Mutating a minibinder against an acyl-CoA thioesterase

The target is an acyl-CoA thioesterase from Francisellaceae.

Target sequence: MPNEAIYYDKVRPIEVDFENIVHHATYLIWCENSRFNFFENVVGTPIEKFQSNKNIDIVILESNVKYIKSLSLGDKYYVKSRIEKINNLKFKFIDYVYDSKDKICVKGEFIAIGIDSINKKPVRNLVNQLEEYFSSNFSNEDNSIRG

Starting binder sequence: DIIKKAAKEYGLSEEDVRDILELAIKIYKKDPDYPNEEAKEILKKYFKKKGGTKEEFRQGFRLFALFRQELKWENN

Predicted structure:
Amino acid sequence: MPNEAIYYDKVRPIEVDFENIVHHATYLIWCENSRFNFFENVVGTPIEKFQSNKNIDIVILESNVKYIKSLSLGDKYYVKSRIEKINNLKFKFIDYVYDSKDKICVKGEFIAIGIDSINKKPVRNLVNQLEEYFSSNFSNEDNSIRG
Amino acid sequence: DIIKKAAKEYGLSEEDVRDILELAIKIYKKDPDYPNEEAKEILKKYFKKKGGTKEEFRQGFRLFALFRQELKWENN
């Protein structure tokens, strides 16, 4: 699972309803936070910095969420995040939420594309660019030698 | 053993896994919110000095980030 990030947190008071159950919409926020963490720790840069450096807007086209087990105030949880290529344009964020006993609570799958922020056209093979982005940072002194 | 499991999973030597864990603990003790870009540079220098590959640095940083997050989570 080398291309997987883990985002750890704990259920906060604002995230539960009057019955002490996490709001369904909250899980979308946790999945998004976990994708920010994926960029920081797997891609190697904050998502907004990646987007500005590459002139790419990452857009979610479809969100598919399965609610399996509820969580409550003070529960510790973690989200495992990875990406899967669908085709040359689309890819999928896979964000699964687990409780402190490693039981699956929520399965989130989010279909995404990259849009070139200048010409507004879809970006091809963005998953490959994400994988390569980290490696370019390792050889900062050597990046100019490539030419 | 956590060291052996991580070494196999991340394609790293056991020595590197131990060193990465020790670096994560050291940074956490100094500042639990130590800047991620500076932490990345510490690990970059580690692998460059050892003659590590780009892939080893890539996987090492992912494990390093995981250890840093786990330390914060366990002590929050």
């Amino acid at each position: 699972m080398p291309n997987e990030a883990i985002y750890y947190d704990k259920v906060r008071p604002i995230e539960v309803d009057f019955e002490n159950i996490v709001h369904h919409a909250t899980y979308l926020i946790w999945c998004e936070n976990s994708r920010f963490n994926f960029f920081e720790n797997v891609v190697g840069t904050p998502i907004e910095k990646f987007q500005s450096n590459k002139n790419i807007d990452i857009v979610i086209l479809e969100s598919n969420v399965k609610y399996i087990k509820s969580l409550s105030l003070g529960d510790k949880y973690y989200v495992k995040s990875r990406i899967e290529k669908i085709n040359n344009l689309k890819f999928k964020f896979i964000d699964y939420v687990y409780d402190s006993k490693d039981k699956i609570c929520v399965k989130g799958e989010f279909i995404a594309i990259g849009i070139d922020s200048i010409n507004k056209k879809p970006v091809r093979n963005l998953v490959n660019q994400l994988e390569e982005y980290f490696s370019s940072n390792f050889s900062n002194e050597d990046n100019s030698i490539r030419g | 053993d956590i060291i052996k499991k991580a070494a196999k999973e991340y394609g790293l030597s056991e020595e590197d896994v131990r060193d990465i864990l020790e670096l994560a603990i050291k940074i956490y003790k100094k500042d639990p919110d130590y800047p991620n870009e500076e932490a990345k540079e510490i690990l970059k220098k580690y692998f460059k000095k050892k003659g590590g590959t780009k892939e080893e640095f890539r996987q090492g940083f992912r494990l390093f980030a995981l250890f840093r997050q786990e330390l914060k989570w366990e002590n929050n």

All structures and changes in binding described here come from a model's assessment of each variant's interface, and none is measured.

The first variant, R58K/Q69E, alters helix 4 of the starting binder, which the model cannot place reliably on the target. Predicted affinity increases. K58 forms a salt bridge with target E131 and rests against target F134, while E69 lies against target Y8. These contacts may anchor the helix at separate points, though neither mutation can be credited alone. This variant becomes the parent, the design on which further mutations are made.

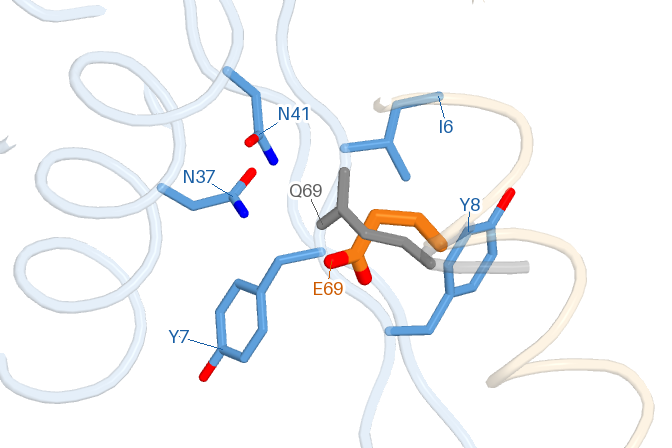
Q69E near target I6, Y7 and Y8, with the old side chain gray, the new one orange and target residues blue. Dashes in these pictures mark polar contacts in a single prediction; the description keeps to bonds found in a majority of the models.

Next comes E37G/K48P/F57V. Binder E37 grazes the target around G44, K48 lies against target F138 and hydrogen-bonds to its backbone, and F57 contacts target F134 and F138. In this model, the binder appears much worse at binding, and its placement becomes uncertain. Glycine and proline could destabilize helix 3, and valine offers far less surface than phenylalanine.

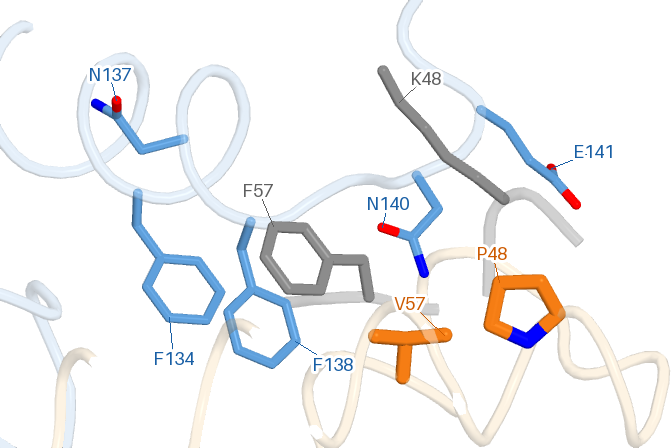
F57V and K48P near target F134 and F138.

F47N/F57Y/E69M changes both binder phenylalanines that meet target F138, along with the glutamate beside target Y8. The mutations weaken the predicted interaction, and no reliable arrangement emerges. Adding polar groups at 47 and 57 may spoil a hydrophobic contact, but the share of each mutation is unknown.

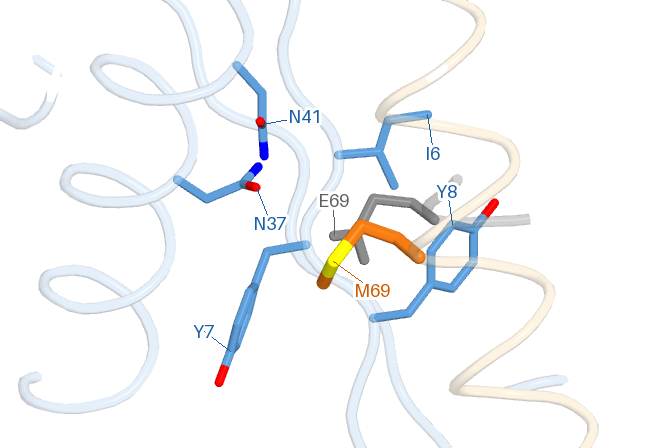
E69M near target I6, Y7 and Y8.

F57W/K58T/R62W replaces binder F57, the K58 that pairs with target E131, and R62, which touches target V42 and hydrogen-bonds to its backbone. Per the model, binding moves downward, again without a dependable placement. Threonine cannot keep the salt bridge, and the tryptophans may be too bulky.

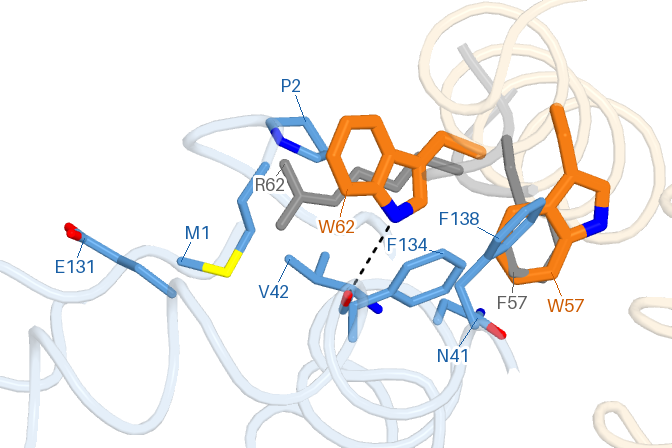
R62W and F57W near target V42, F134 and F138.

R18K changes a helix 2 residue with no lasting target contact. For predicted binding, it is about neutral. The lysine also stays clear of the target, as expected of a conservative swap outside the interface. Binder K48 loses its hydrogen bond to the target F138 backbone at no evident cost. The parent is kept.

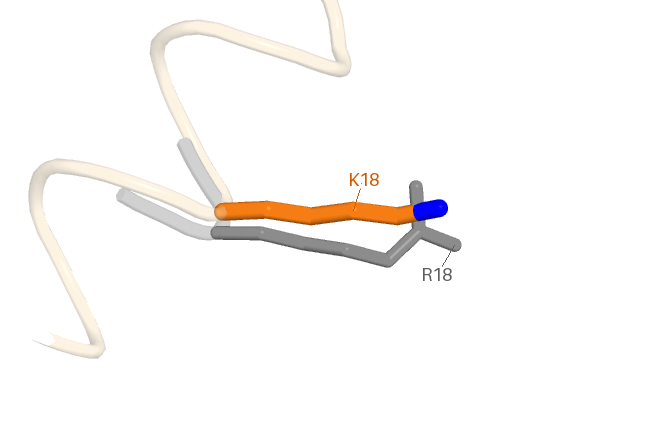
R18K, with no target residue close enough to draw.

In E9D/K30E/W73R, binder E9 starts out hydrogen-bonded to the target M1 backbone and touching P2, K30 has no regular partner, and W73 lies against target Y8, K76 and S100. Computed affinity increases. D9 only brushes M1 and P2, and E30 stays clear, but binder R73 and E70 both hydrogen-bond to target Y8, and binder R68 to target N41. These polar contacts may explain the gain. All three mutations pass into the parent.

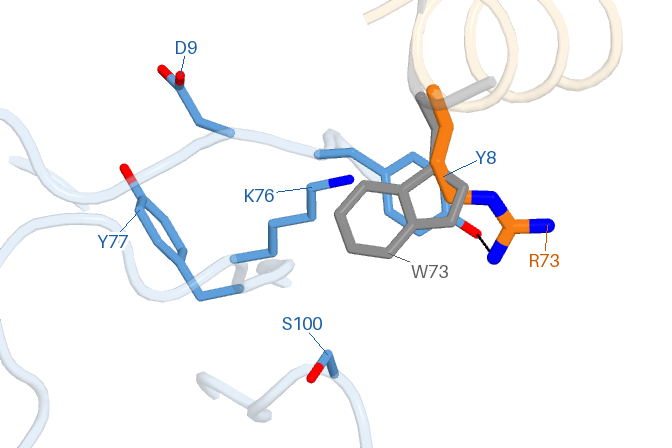
W73R near target Y8, K76 and S100.

E37F puts an aromatic ring in place of a glutamate that just reaches target G44 and K49. The model leaves this variant worse at binding. F37 settles against target E40 and P46, and binder F61 reaches target G44, but binder R62 leaves target P2 and R68 loses its bond to target N41. The losses seem to outweigh the added packing.

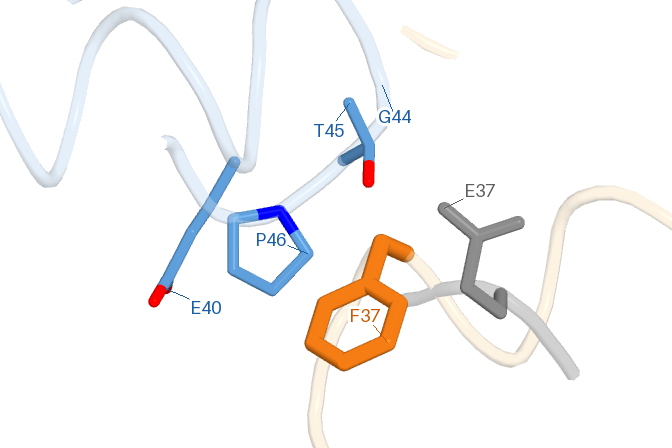
E37F near target E40 and P46, with the old binder laid onto the new pose.

K40E reverses the charge of a lysine that hydrogen-bonds to the target G44 backbone and lies against target F134. It greatly weakens the predicted interaction, leaving the binder's position unresolved. Lysine can donate a hydrogen bond to a backbone carbonyl and glutamate cannot, which probably contributes.

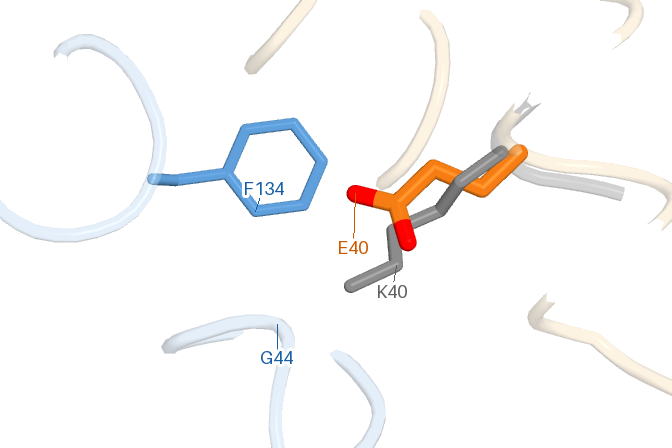
K40E near target G44 and F134, laid onto the parent's pose.

K48S shortens a lysine that contacts the side chain and backbone of target F138 and forms a salt bridge with target D142. Modelled binding moves neither up nor down to any clear degree. Serine only skims F138, so the lysine's contacts appear dispensable, perhaps because they are exposed to solvent. The parent retains K48.

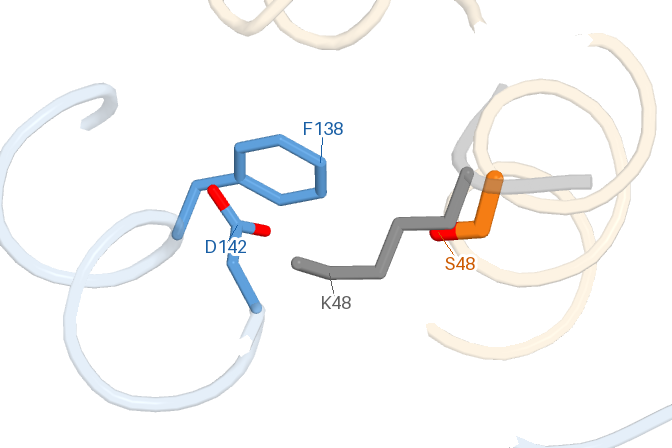
K48S near target F138 and D142.

K40N/K44A/F61N changes binder K40 again, together with K44, which rests on target F138, and F61, which rests on target N41 and F134. The combination is strongly detrimental to predicted binding, and the model finds no trustworthy placement. Each replacement is smaller, so together they probably strip much of the cover from the target's phenylalanines.

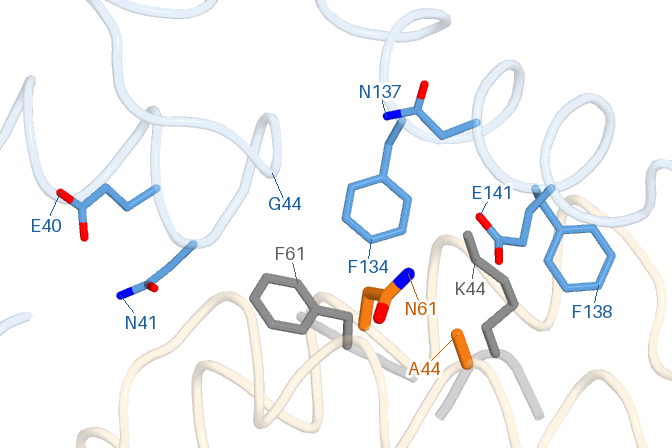
F61N and K44A near target N41, F134 and F138, laid onto the parent's pose.

E69R swaps the glutamate lying against target Y7 and Y8 for a longer, positive side chain. Predicted affinity decreases sharply, and the arrangement becomes uncertain. Charge or size may matter here, although the glutamate has no salt bridge to the target that would explain so large an effect.

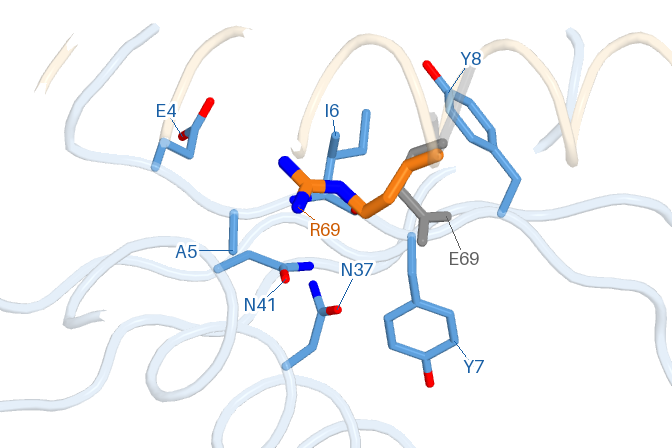
E69R near target Y7 and Y8, laid onto the parent's pose.

In Q59L/R62Q/R73W, binder Q59 initially grazes target P2, R62 hydrogen-bonds to target N3 and the backbones of P2 and V42, and R73 hydrogen-bonds to target Y8. The variant appears better at binding in the model. L59 stays peripheral, Q62 bonds to both the side chain and backbone of N3, and the restored W73 spreads over target Y8, K76 and S100. Binder Y10 also gains target M1, while E70 loses its bond to Y8. The amide's fit or the broad ring could be responsible, and the return of W73 cautions against crediting arginine for the earlier gain. This is the new parent.

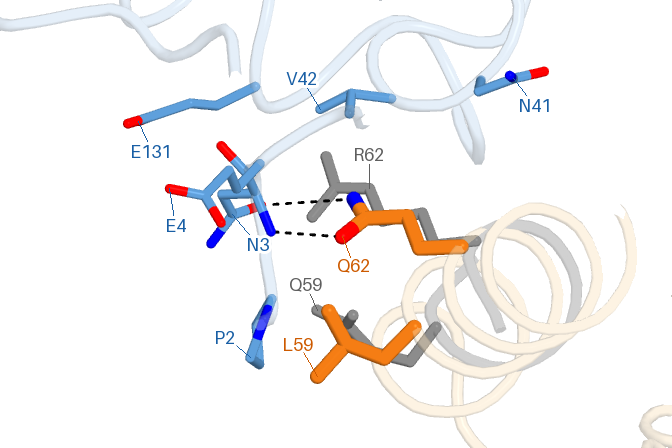
R62Q and Q59L near target P2, N3 and V42.

F47Y/Q62S adds a hydroxyl to the ring against target F138 and shortens the glutamine that meets target N3 and V42. It weakens the computed interaction severely, with no convincing placement left. Serine is probably too short to reach N3, and the hydroxyl may fit poorly near F138. Either could account for the drop.

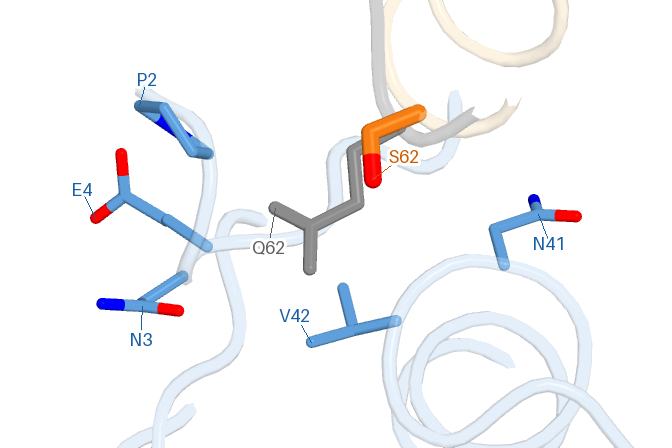
Q62S near target N3 and V42.

E69Y offers an aromatic ring where glutamate lies against target Y8. Per the model, binding moves downward. Y69 touches target I6, Y8 and Y78, and binder W73 gains target Y77, but hydrogen bonds from binder N36 to the target E40 backbone and from R68 to target N41 disappear. As with arginine, a larger, non-acidic residue may shift the binder unfavorably, even when it touches more surface.

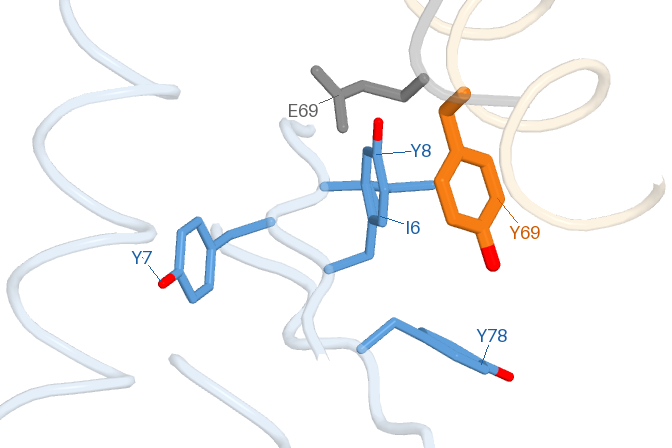
E69Y near target I6, Y8 and Y78.

E37F is now made on the parent carrying Q59L/R62Q/R73W, where E37 makes only glancing contact with target G44. Here it is beneficial for predicted binding. F37 rests on target P46 and binder F61 reaches target G44, while binder N36 and R68 lose their bonds to target E40 and N41. The contacts do not fully explain the reversal, though this parent has no R62 contact with P2 to lose. A mutation's effect can depend on its background. F37 joins the parent.

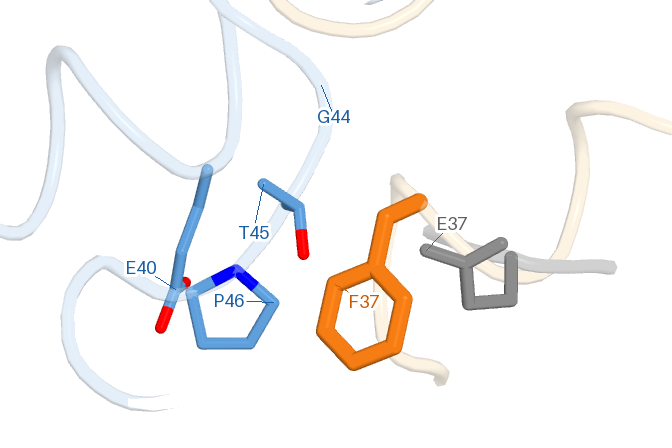
E37F near target G44 and P46.

K40E/T53N/Q62R changes binder K40, now contacting the side chain and backbone of target F134, the loop residue T53 at the edge of target F138, and Q62, bonded to target N3. Modelled affinity decreases greatly. E40 stays against F134 but bonds to target N137 instead, and N53 remains marginal. R62 trades N3 for the target P2 and V42 backbones and a salt bridge with E131. Binder K58 loses its bond to the E131 backbone, and Y10 leaves target M1. The new salt bridge apparently cannot make up for these losses.

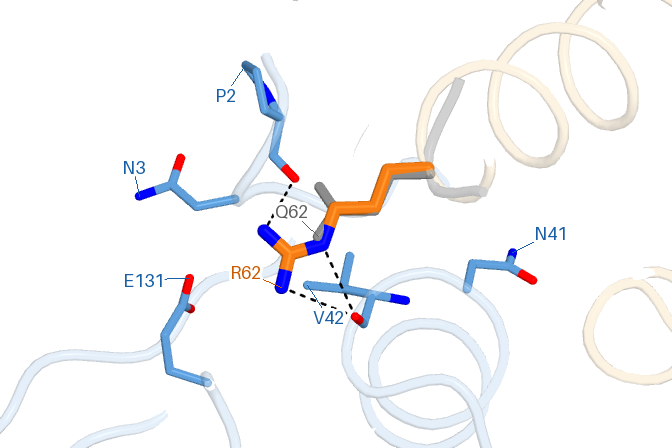
Q62R near target N3, V42 and E131.

R18K/T53N/Q62R pairs the same mutations beside target F138 and N3 with a change at the noncontacting position 18. The model leaves the binder worse at binding. K18 stays clear and N53 marginal, while R62 bonds to target N3 and the P2 and V42 backbones. Binder K40 and W73 gain backbone bonds at target G44 and K76, but D9 and Y10 lose packing with target M1, and F47 with target F138. Since R18K was neutral earlier, T53N/Q62R probably causes this drop, with K40E deepening the previous one.

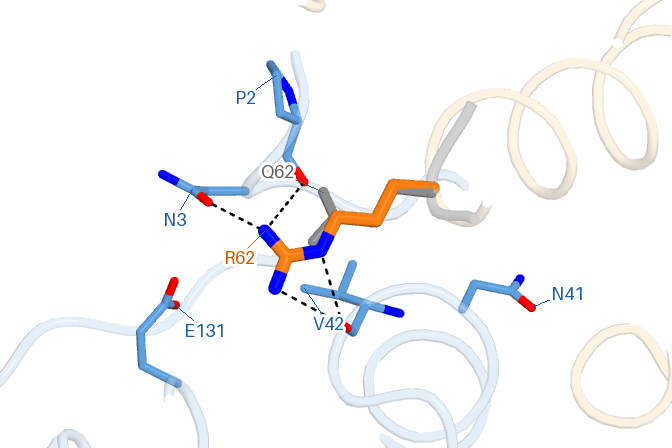
Q62R near target P2, N3 and V42.

The best design therefore carries E9D/K30E/E37F/R58K/Q59L/R62Q/Q69E, with W73 restored. It is placed confidently and is predicted to bind far better than the start.

Final binder sequence: DIIKKAAKDYGLSEEDVRDILELAIKIYKEDPDYPNFEAKEILKKYFKKKGGTKEEFKLGFQLFALFREELKWENN

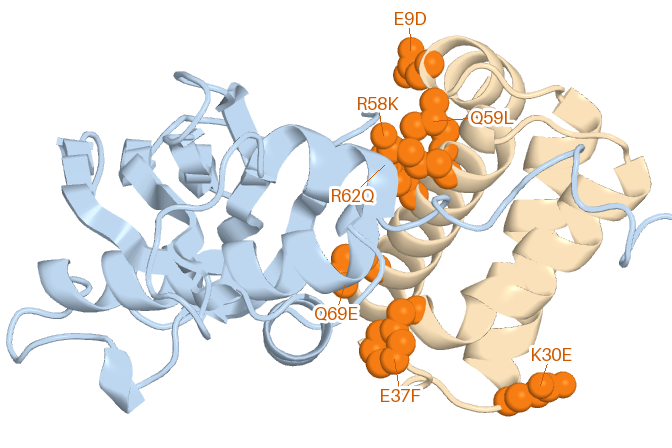
The final complex, with the target pale blue, the binder pale orange and side chains that differ from the start as orange spheres.

The predictions favor a binder that covers target F134 and F138 with phenylalanines at 47, 57 and 61, flanked by lysines at 40, 44 and 58. Along helix 4, they favor glutamine at 62 for target N3 and V42, and glutamate at 69 and tryptophan at 73 beside target Y8. Phenylalanine at 37 suits target P46, but helps only in the later background. The evidence is firmest for K40 and E69, which were mutated alone, whereas the other core positions changed only in groups. Positions 18 and 48 tolerate the single swaps tried. The model disfavors an acid at 40, arginine or tyrosine at 69, and combinations that shrink the central phenylalanines or make them polar.